Redesigning an antibody Fv against a glutaredoxin-like domain, step by step

The target is the glutaredoxin-like domain from Aliicoccus persicus.

Target sequence: MKLNFYTRNNCMNCDDGEIQLALALEDYPDVIVEKIDIDTSDALLQKYMLEVPVVEHRGKVIQYGQIDFVTILEYVEKNI

Starting antibody Fv, with heavy-chain residues marked H: and light-chain residues marked L:, each chain numbered sequentially: VH: EVKLVESEGGLVQPGSSMKFSCTASGFTFSERRMAWVRQVPGKGLEWVANILNYLGVSDYLDSLKSRFIISRDNAKNILYLQMSSLKSEDTATYYCARGKRKKGLDYWGQGTTLTVSS VL: DIVMTQSQKFMSTSVGDRVSVTCKASQNAGRFVAWYQQKPGQSPKALIYSISKRASGVPDRFTGSGSGTDFTLTINNVQSEDLAYFCQQFYNLKSTFGGGTKLEIK

Here is the predicted structure of the unmutated complex.
């Protein structure tokens, strides 16, 4: 399983979201997280600038804005 | 067999710095949450810091956050605690502990003693 | 932050008794609650995790229960040893322990 984590610098919710994501995935070492800085691409900025941080799996947004580890953990438990 | 071996403790003066290490074996170190917990003689347990296995995140007891740094070297299987500006109230036995999100701290080292005294 | 309170610092009991050690959280801790046993001069040992699950090698005379903010470690057939018991919450990245409860065996 691979999750995309769309983020940017100087973003408090992104920093908080990273902590929540780490808490959710702690017992799932085989889950890969790709951390993607949206500021590296105009396309990513257009898509995610108002939503970051975004946790996504295979094109489906699991959660955005305020990341909660329970939501991510429940998704992983159901889909792994 | 799981082993957690803390580095040797010591006697230091107030204002000093010290670094503890904890060498881990018998499990996949990079997959585990690690923690430092301390205990003043005759007192209860006090959580010092956690460091997660994923994304490198860590956090601290708020009163220690400015003086203590937890870190890990996954290539060498070593957990560290860097302590600076030490005070007499930091005198305690320090335990290295291994954990999981769902299980808390499932294995503890034997502990190492720091004494901060003039 | 979630504060864990063990209101009884000492509990008098006798060998063979059933004892309940309580722990109260300042906020809902979910199932991220553990219990530890410590003998004098030794490191803590894991007893219970996820409120009610026994750690490996822990005898069934130790049972954990509770939910929300109220948690209990029940010890059946108390043994003739001076032991301390600590609860822990680890809901978020910060963790806290209760102050501990020491059994005084009469």
């Amino acid at each position: 399983m691979k999750l995309n984590f769309y983020t940017r610098n100087n973003c408090m919710n992104c920093d908080d979201g990273e902590i929540q994501l780490a808490l959710a995935l702690e017992d799932y070492p085989d889950v890969i997280v790709e951390k993607i800085d949206i500021d590296t691409s105009d396309a990513l900025l257009q898509k995610y600038m108002l939503e970051v941080p975004v946790v996504e799996h295979r094109g489906k947004v699991i959660q955005y804005g305020q990341i909660d580890f329970v939501t991510i953990l429940e998704y992983v438990e159901k889909n792994i | 067999e799981v082993k957690l071996v803390e580095s040797e403790g010591g006697l230091v003066q107030p204002g000093s710095s010290m670094k503890f290490s904890c060498t881990a074996s018998g499990f996949t170190f990079s997959e585990r949450r690690m923690a430092w917990v301390r205990q003043v003689p005759g007192k209860g347990l006090e959580w010092v810091a956690n460091i997660l296995n994923y994304l490198g995140v860590s956090d601290y007891l708020d009163s220690l956050k400015s003086r203590f740094i937890i870190s890990r070297d996954n290539a060498k299987n070593i957990l560290y605690l860097q302590m600076s500006s030490l005070k007499s109230e930091d005198t305690a036995t320090y335990y290295c502990a291994r954990g999981k999100r769902k299980k808390g701290l499932d294995y503890w080292g034997q502990g190492t003693t720091l004494t901060v005294s003039s | 932050d979630i504060v864990m309170t063990q209101s009884q610092k000492f509990m008098s009991t006798s060998v063979g008794d059933r004892v309940s050690v309580t722990c109260k959280a300042s906020q809902n801790a979910g199932r991220f609650v553990a219990w530890y046993q410590q003998k004098p001069g030794q490191s803590p040992k894991a007893l219970i995790y996820s409120i009610s699950k026994r750690a490996s090698g822990v005898p069934d005379r130790f049972t954990g229960s509770g939910s929300g903010t109220d948690f209990t470690l029940t010890i059946n057939n108390v043994q003739s040893e001076d032991l301390a018991y600590f609860c822990q919450q680890f809901y978020n990245l910060k963790s806290t322990f209760g102050g501990g409860t020491k059994l005084e065996i009469k």

Every structure and every binding effect described here is inferred by computation, not observed in an experiment.

Step 1 makes two edits to the starting design, the first parent: arginine in place of H:Lys102 (CDR-H3) and aspartate in place of L:Tyr91 (CDR-L3). Predicted binding is reduced. H:Lys102 had a salt bridge with target Glu77 and a backbone hydrogen bond to target Asp27, while L:Tyr91 lay against target Phe69. Both new residues lose their target contacts. Aspartate is small and charged, which probably suits an aromatic neighbour poorly; arginine keeps the positive charge, so charge alone does not explain its lost contacts. The parent stays.

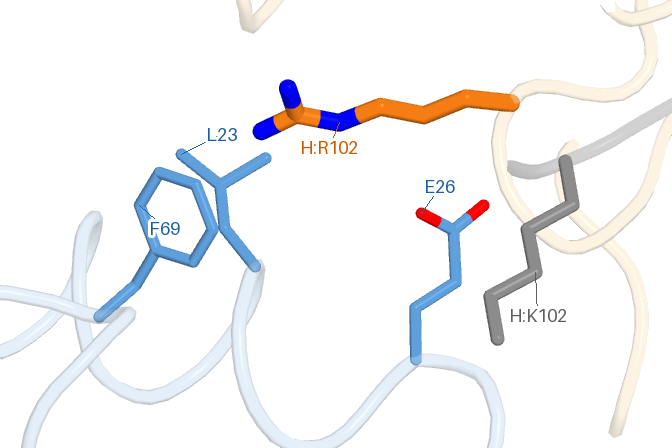
Arginine in place of H:Lys102, with the old binder laid onto the new pose, near target Leu23, Glu26 and Phe69; the old side chain is gray, the new one orange and the target's residues blue. The close-ups each come from a single predicted structure, whose polar contacts are dashed; the text counts only contacts that most of the models share.

Step 2 puts phenylalanine in place of H:Lys100 (CDR-H3) and phenylalanine in place of L:Tyr91. Predicted affinity is essentially unchanged, so the parent is kept. L:Phe91 still lies against target Phe69, likely because it keeps the aromatic ring. H:Phe100 has only a weak contact with target Asp27, where the lysine had a firmer one. Elsewhere, H:Tyr54 gains a hydrogen bond to target Glu18, while H:Asn53 loses its contacts with target Glu26.

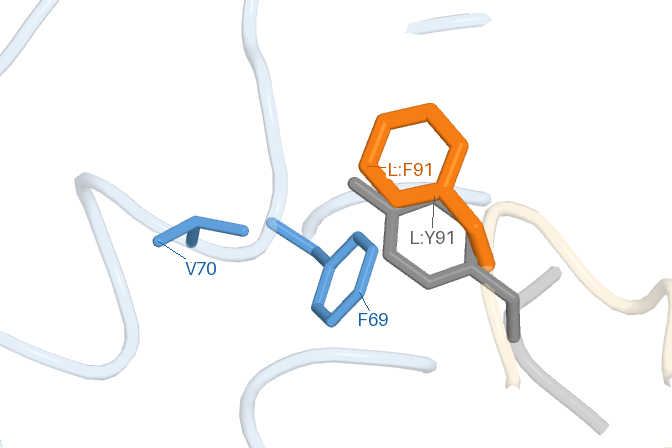
Phenylalanine in place of L:Tyr91, with target Phe69 and Val70.

Step 3 tries valine in place of H:Leu55 (CDR-H2) and arginine in place of L:Phe32 (CDR-L1). The pair is predicted to be strongly damaging, and the parent stands. In the parent, H:Leu55 touches target Glu18 and L:Phe32 rests on target Phe69. The variant yields no trustworthy modelled complex, so its own contacts cannot be read. Placing a charge where an aromatic ring met another ring is a plausible cause, but the valine may contribute too.

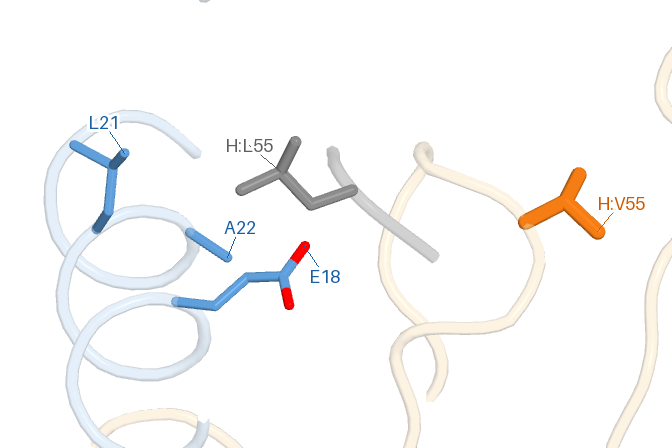
Valine in place of H:Leu55, with the variant laid onto the earlier design's pose, near target Glu18, Leu21 and Ala22.

Step 4 combines lysine in place of H:Leu52 (CDR-H2) with asparagine in place of H:Arg101 (CDR-H3). Predicted binding falls sharply; the parent remains. H:Leu52 sat against target Ala22 and Leu23. H:Arg101 reached target Leu23, Glu26 and Phe69, and its backbone bonded to target Glu26 and Asp27. Again no reliable pose emerges. The edits bring a charge to a greasy contact and remove one beside acidic residues, and either could be to blame.

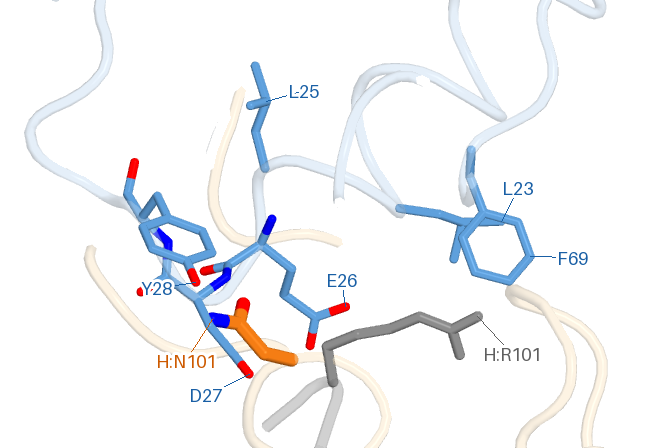
Asparagine in place of H:Arg101, with the variant laid onto the earlier design's pose, near target Leu23, Leu25, Glu26, Asp27, Tyr28 and Phe69.

Step 5 places arginine in place of H:Gly99 (CDR-H3) and phenylalanine in place of L:Tyr91. The predicted effect is strongly negative, and neither edit is carried forward. H:Gly99 makes no lasting target contact in the parent, and the variant has no dependable pose. Because the same L:Tyr91 edit was tolerated in step 2, suspicion falls on the arginine, though different partners make this only an inference.

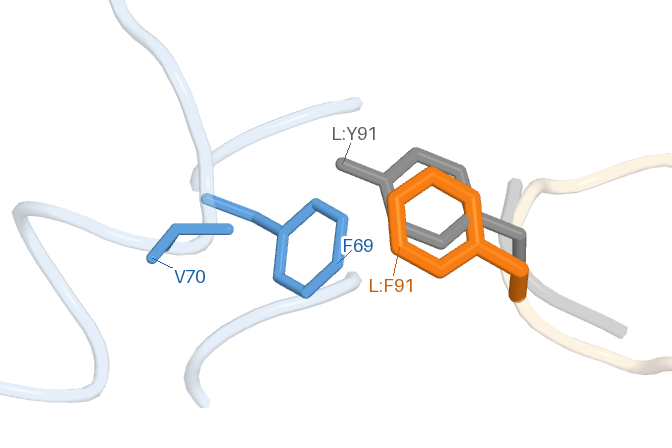
Phenylalanine in place of L:Tyr91, with target Phe69 and Val70.

Step 6 introduces isoleucine in place of H:Leu52 and arginine in place of L:Leu93 (CDR-L3). The variant is predicted to bind worse than the parent, which stays. L:Arg93 keeps its predecessor's contacts with target Ile19 and Leu23 and adds a salt bridge with target Asp16. H:Ile52, however, only grazes target Ile19 and Leu23, and the whole pose shifts. H:Arg33 and H:Asn53 lose contacts with target Glu26, though H:Lys103 gains a salt bridge there. A new salt bridge evidently need not pay for a disturbed interface.

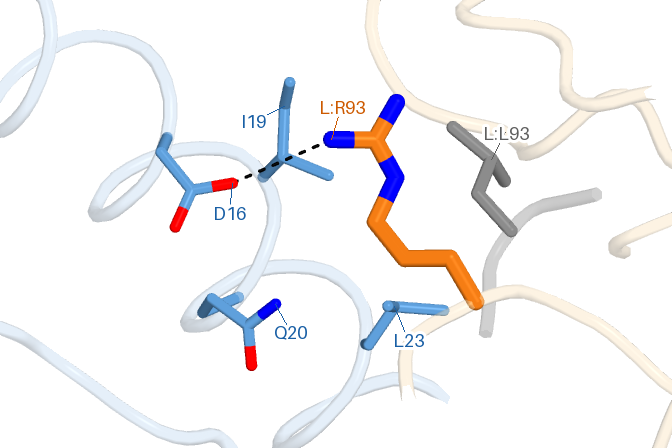
Arginine in place of L:Leu93, with target Asp16, Ile19, Gln20 and Leu23.

Step 7 pairs alanine in place of H:Leu52 with arginine in place of L:Phe32. Predicted affinity falls by a large margin, and the parent is retained. With no credible pose for the variant, only the parent's contacts can guide us: leucine against target Ala22 and Leu23, phenylalanine against target Phe69. Alanine is probably too small to replace leucine's contacts, but the arginine already featured in the failed pair of step 3.

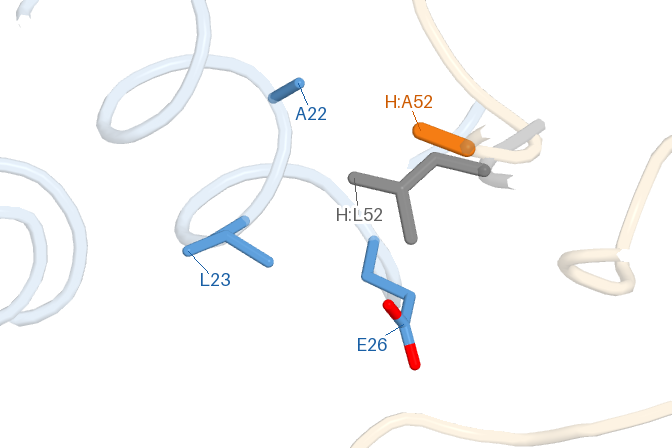
Alanine in place of H:Leu52, with target Ala22, Leu23 and Glu26.

Step 8 uses tryptophan in place of L:Phe32 and methionine in place of L:Leu93. Together they are predicted to be damaging, so the parent holds. This is instructive, because L:Trp32 touches more than phenylalanine did: target Phe69, Val70 and Leu73. L:Met93 keeps target Leu23 but loses Ile19. H:Leu52 loses target Ala22, and H:Asn53 loses target Glu26. The larger ring may come at the expense of contacts elsewhere.

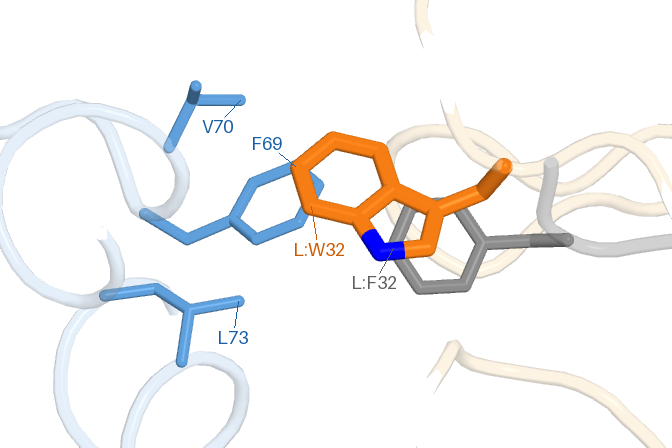
Tryptophan in place of L:Phe32, with target Phe69, Val70 and Leu73.

Step 9 sets proline in place of H:Val57 (CDR-H2) and glutamine in place of L:Asn92 (CDR-L3). Predicted binding is reduced, and the parent is unchanged. H:Pro57 still meets target Ile19 and Ala22, as valine did, and L:Gln92 gains a firmer contact with target Leu23. The losses lie elsewhere: L:Phe32 and L:Tyr91 both leave target Phe69, and H:Arg101 leaves target Glu26. The contacts do not show which edit causes this.

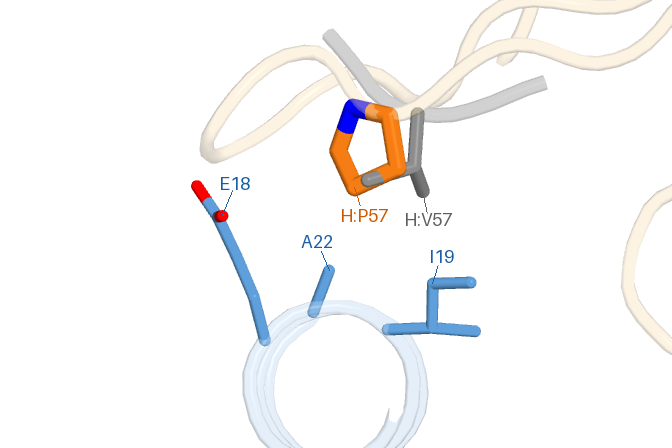
Proline in place of H:Val57, with target Glu18, Ile19 and Ala22.

Step 10 has asparagine in place of H:Leu52 and alanine in place of L:Leu93. The design is predicted to bind worse; the parent stays. H:Asn52 turns from target Ala22 and Leu23 to Glu26, and L:Ala93 loses target Ile19 and Leu23 altogether. Swapping two greasy side chains for a polar one and a very small one likely weakens the hydrophobic contact.

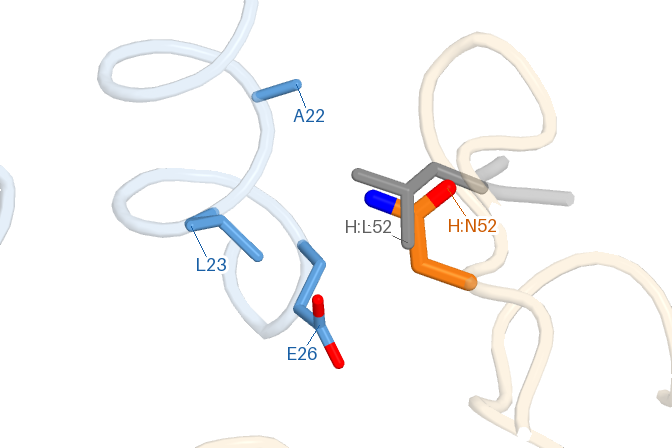
Asparagine in place of H:Leu52, with target Ala22, Leu23 and Glu26.

Step 11 brings glutamine in place of H:Arg33 (CDR-H1) and phenylalanine in place of H:Tyr54 (CDR-H2). A large drop in affinity is predicted, and the parent survives. H:Arg33 had a salt bridge with target Glu26, which uncharged glutamine cannot form. H:Tyr54 touched target Val33. The variant's pose is too uncertain to interpret, so the lost charge is a likely contributor, not a proven one.

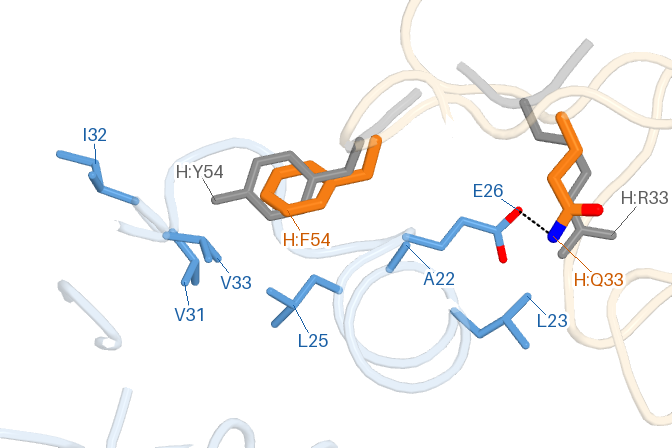
Phenylalanine in place of H:Tyr54 and glutamine in place of H:Arg33, with target Ala22, Leu23, Leu25, Glu26, Val31, Ile32 and Val33.

Step 12 tests tryptophan in place of H:Tyr54 and methionine in place of L:Asn92. The predicted effect is negative, and the parent carries on. Both newcomers make contact: H:Trp54 with target Ala22 and Leu25, L:Met92 with target Leu23 and Phe69. Yet H:Asn53 and H:Arg101 lose contacts with target Glu26, and L:Phe32 loses target Phe69. Added bulk may be displacing neighbours.

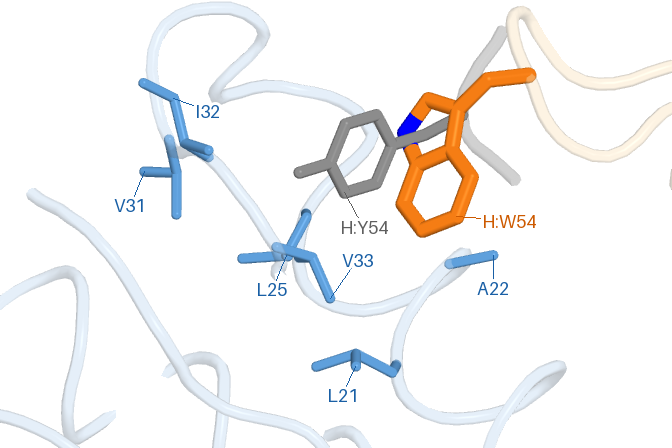
Tryptophan in place of H:Tyr54, with target Leu21, Ala22, Leu25, Val31, Ile32 and Val33.

Step 13 changes two adjacent CDR-H3 residues: isoleucine in place of H:Gly99 and proline in place of H:Lys100. Predicted affinity falls, and the parent is kept. H:Lys100 had touched target Asp27; H:Gly99 had no lasting contact. No dependable pose is available, so the contacts cannot explain the result or separate the edits.

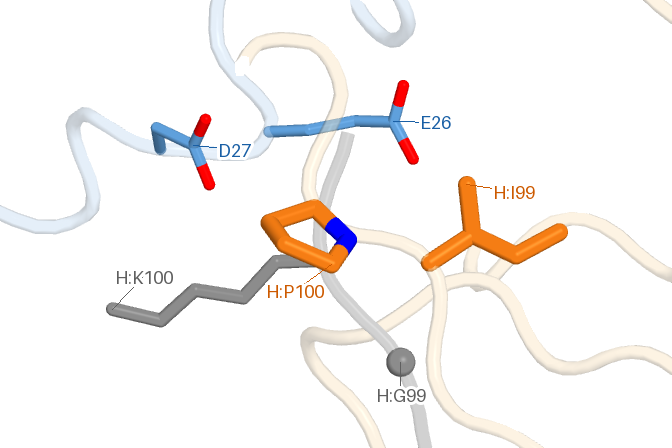
Proline in place of H:Lys100 and isoleucine in place of H:Gly99, with target Glu26 and Asp27.

Step 14 joins phenylalanine in place of L:Tyr91 to glycine in place of L:Asn92. Predicted binding is improved, and both edits enter the new parent. L:Phe91 keeps target Phe69 and adds Val70, a reasonable match for a nonpolar ring. L:Gly92 makes only faint contact with target Leu23 and Phe69, much as asparagine did. The gain belongs to the pair, since no variant isolates either edit.

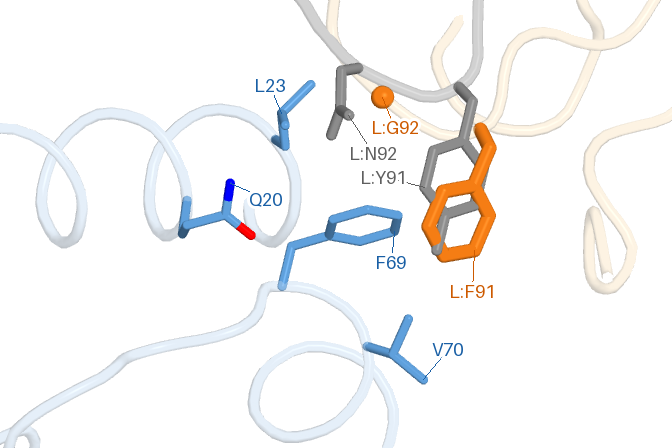
Phenylalanine in place of L:Tyr91 and glycine in place of L:Asn92, with target Gln20, Leu23, Phe69 and Val70.

Step 15 adds phenylalanine in place of H:Gly99 and valine in place of L:Ala29 (CDR-L1). The pair is predicted to be highly advantageous, and both edits join the parent. H:Phe99 now lies against target Glu26; L:Val29, like alanine before it, has no lasting target contact. Around them, H:Arg32 forms a salt bridge with target Asp27 and H:Arg101 forms one with target Glu26. These pairings of opposite charges may account for much of the gain, despite lost contacts at H:Arg33, H:Asn53 and H:Lys100.

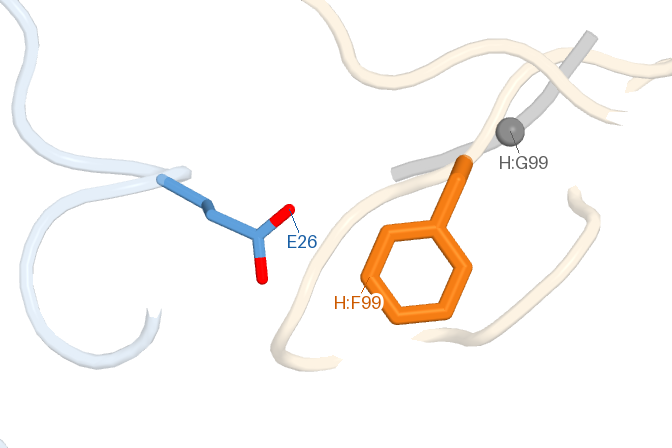
Phenylalanine in place of H:Gly99, with target Glu26.

Step 16 substitutes serine in place of H:Tyr54 and asparagine in place of L:Gly92, restoring the original residue there. Predicted binding declines, so the parent from step 15 stays. In that parent, H:Tyr54 hydrogen-bonds to target Glu18 and also touches Ala22. H:Ser54 keeps only a faint contact with Ala22, probably because it is so much smaller. L:Asn92 has no lasting contact, and its share of the loss is unresolved.

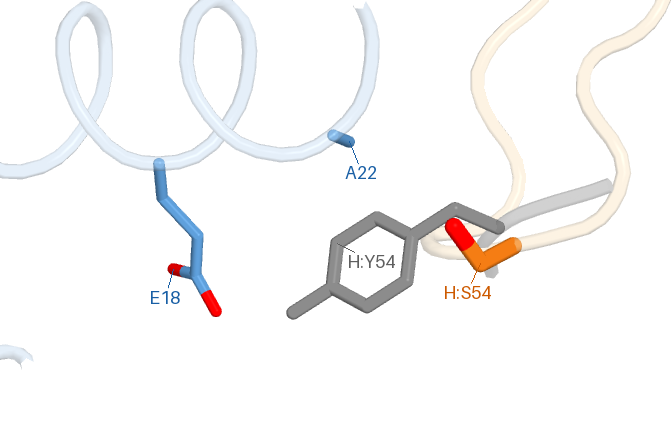
Serine in place of H:Tyr54, with target Glu18 and Ala22.

Step 17 makes methionine in place of H:Tyr54 and glycine in place of L:Phe32. The modelled complex is predicted to bind far worse, and the parent is retained. H:Met54 holds target Ala22 but loses Glu18. L:Gly32, with no side chain to offer, gives up target Phe69, Val70 and Leu73. Salt bridging between L:Arg31 and target Glu77 also disappears. Both edits remove contacts, so the blame is shared.

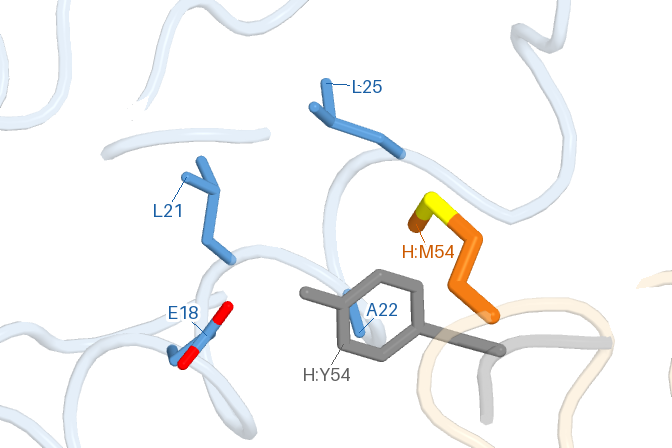
Methionine in place of H:Tyr54, with target Glu18, Leu21, Ala22 and Leu25.

The best design overall is the parent from step 15. It carries H:Phe99, L:Val29, L:Phe91 and L:Gly92, and its predicted binding is far better than the starting design's.

Sequence of the best design: VH: EVKLVESEGGLVQPGSSMKFSCTASGFTFSERRMAWVRQVPGKGLEWVANILNYLGVSDYLDSLKSRFIISRDNAKNILYLQMSSLKSEDTATYYCARFKRKKGLDYWGQGTTLTVSS VL: DIVMTQSQKFMSTSVGDRVSVTCKASQNVGRFVAWYQQKPGQSPKALIYSISKRASGVPDRFTGSGSGTDFTLTINNVQSEDLAYFCQQFFGLKSTFGGGTKLEIK

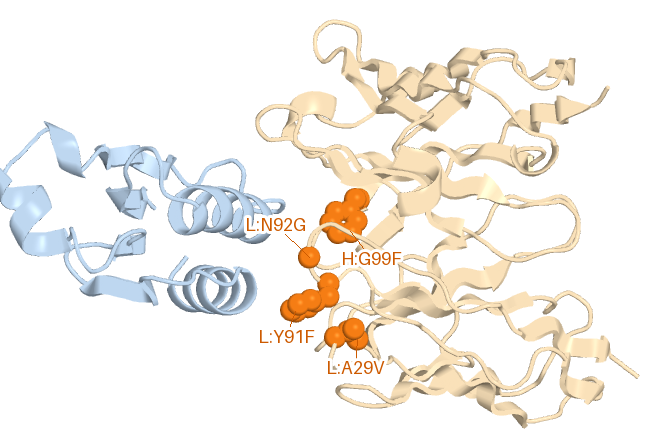
The whole final complex, with the target pale blue, the binder pale orange and the side chains that differ from the start shown as orange spheres.

What does this target want from a binder? The predictions favor two kinds of contact. Around target Leu23, Phe69, Val70 and Leu73, they favor nonpolar side chains: phenylalanine at L:32 and L:91, and leucine at H:52 and L:93. Every replacement tried at L:32, H:52 and L:93 belongs to a losing pair, even when it adds contacts. Near target Glu26, Asp27 and Glu77, they favor positive charge, supplied by H:Arg32, H:Arg33, H:Arg101 and L:Arg31; H:Arg32 and L:Arg31 were never edited, so their importance is inferred from contacts alone.

Tyrosine is the safest choice at H:54, where phenylalanine, tryptophan, serine and methionine all sit in losing pairs. At H:99, phenylalanine appears in the strongest gain, while arginine and isoleucine appear in losses, so size or charge alone is not the rule. Glycine at L:92 looks favorable beside L:Phe91. The predictions advise against aspartate at L:91, arginine at L:32 and trading a settled contact for a new one. Since every step changes two residues, these are leads to test singly, not settled rules.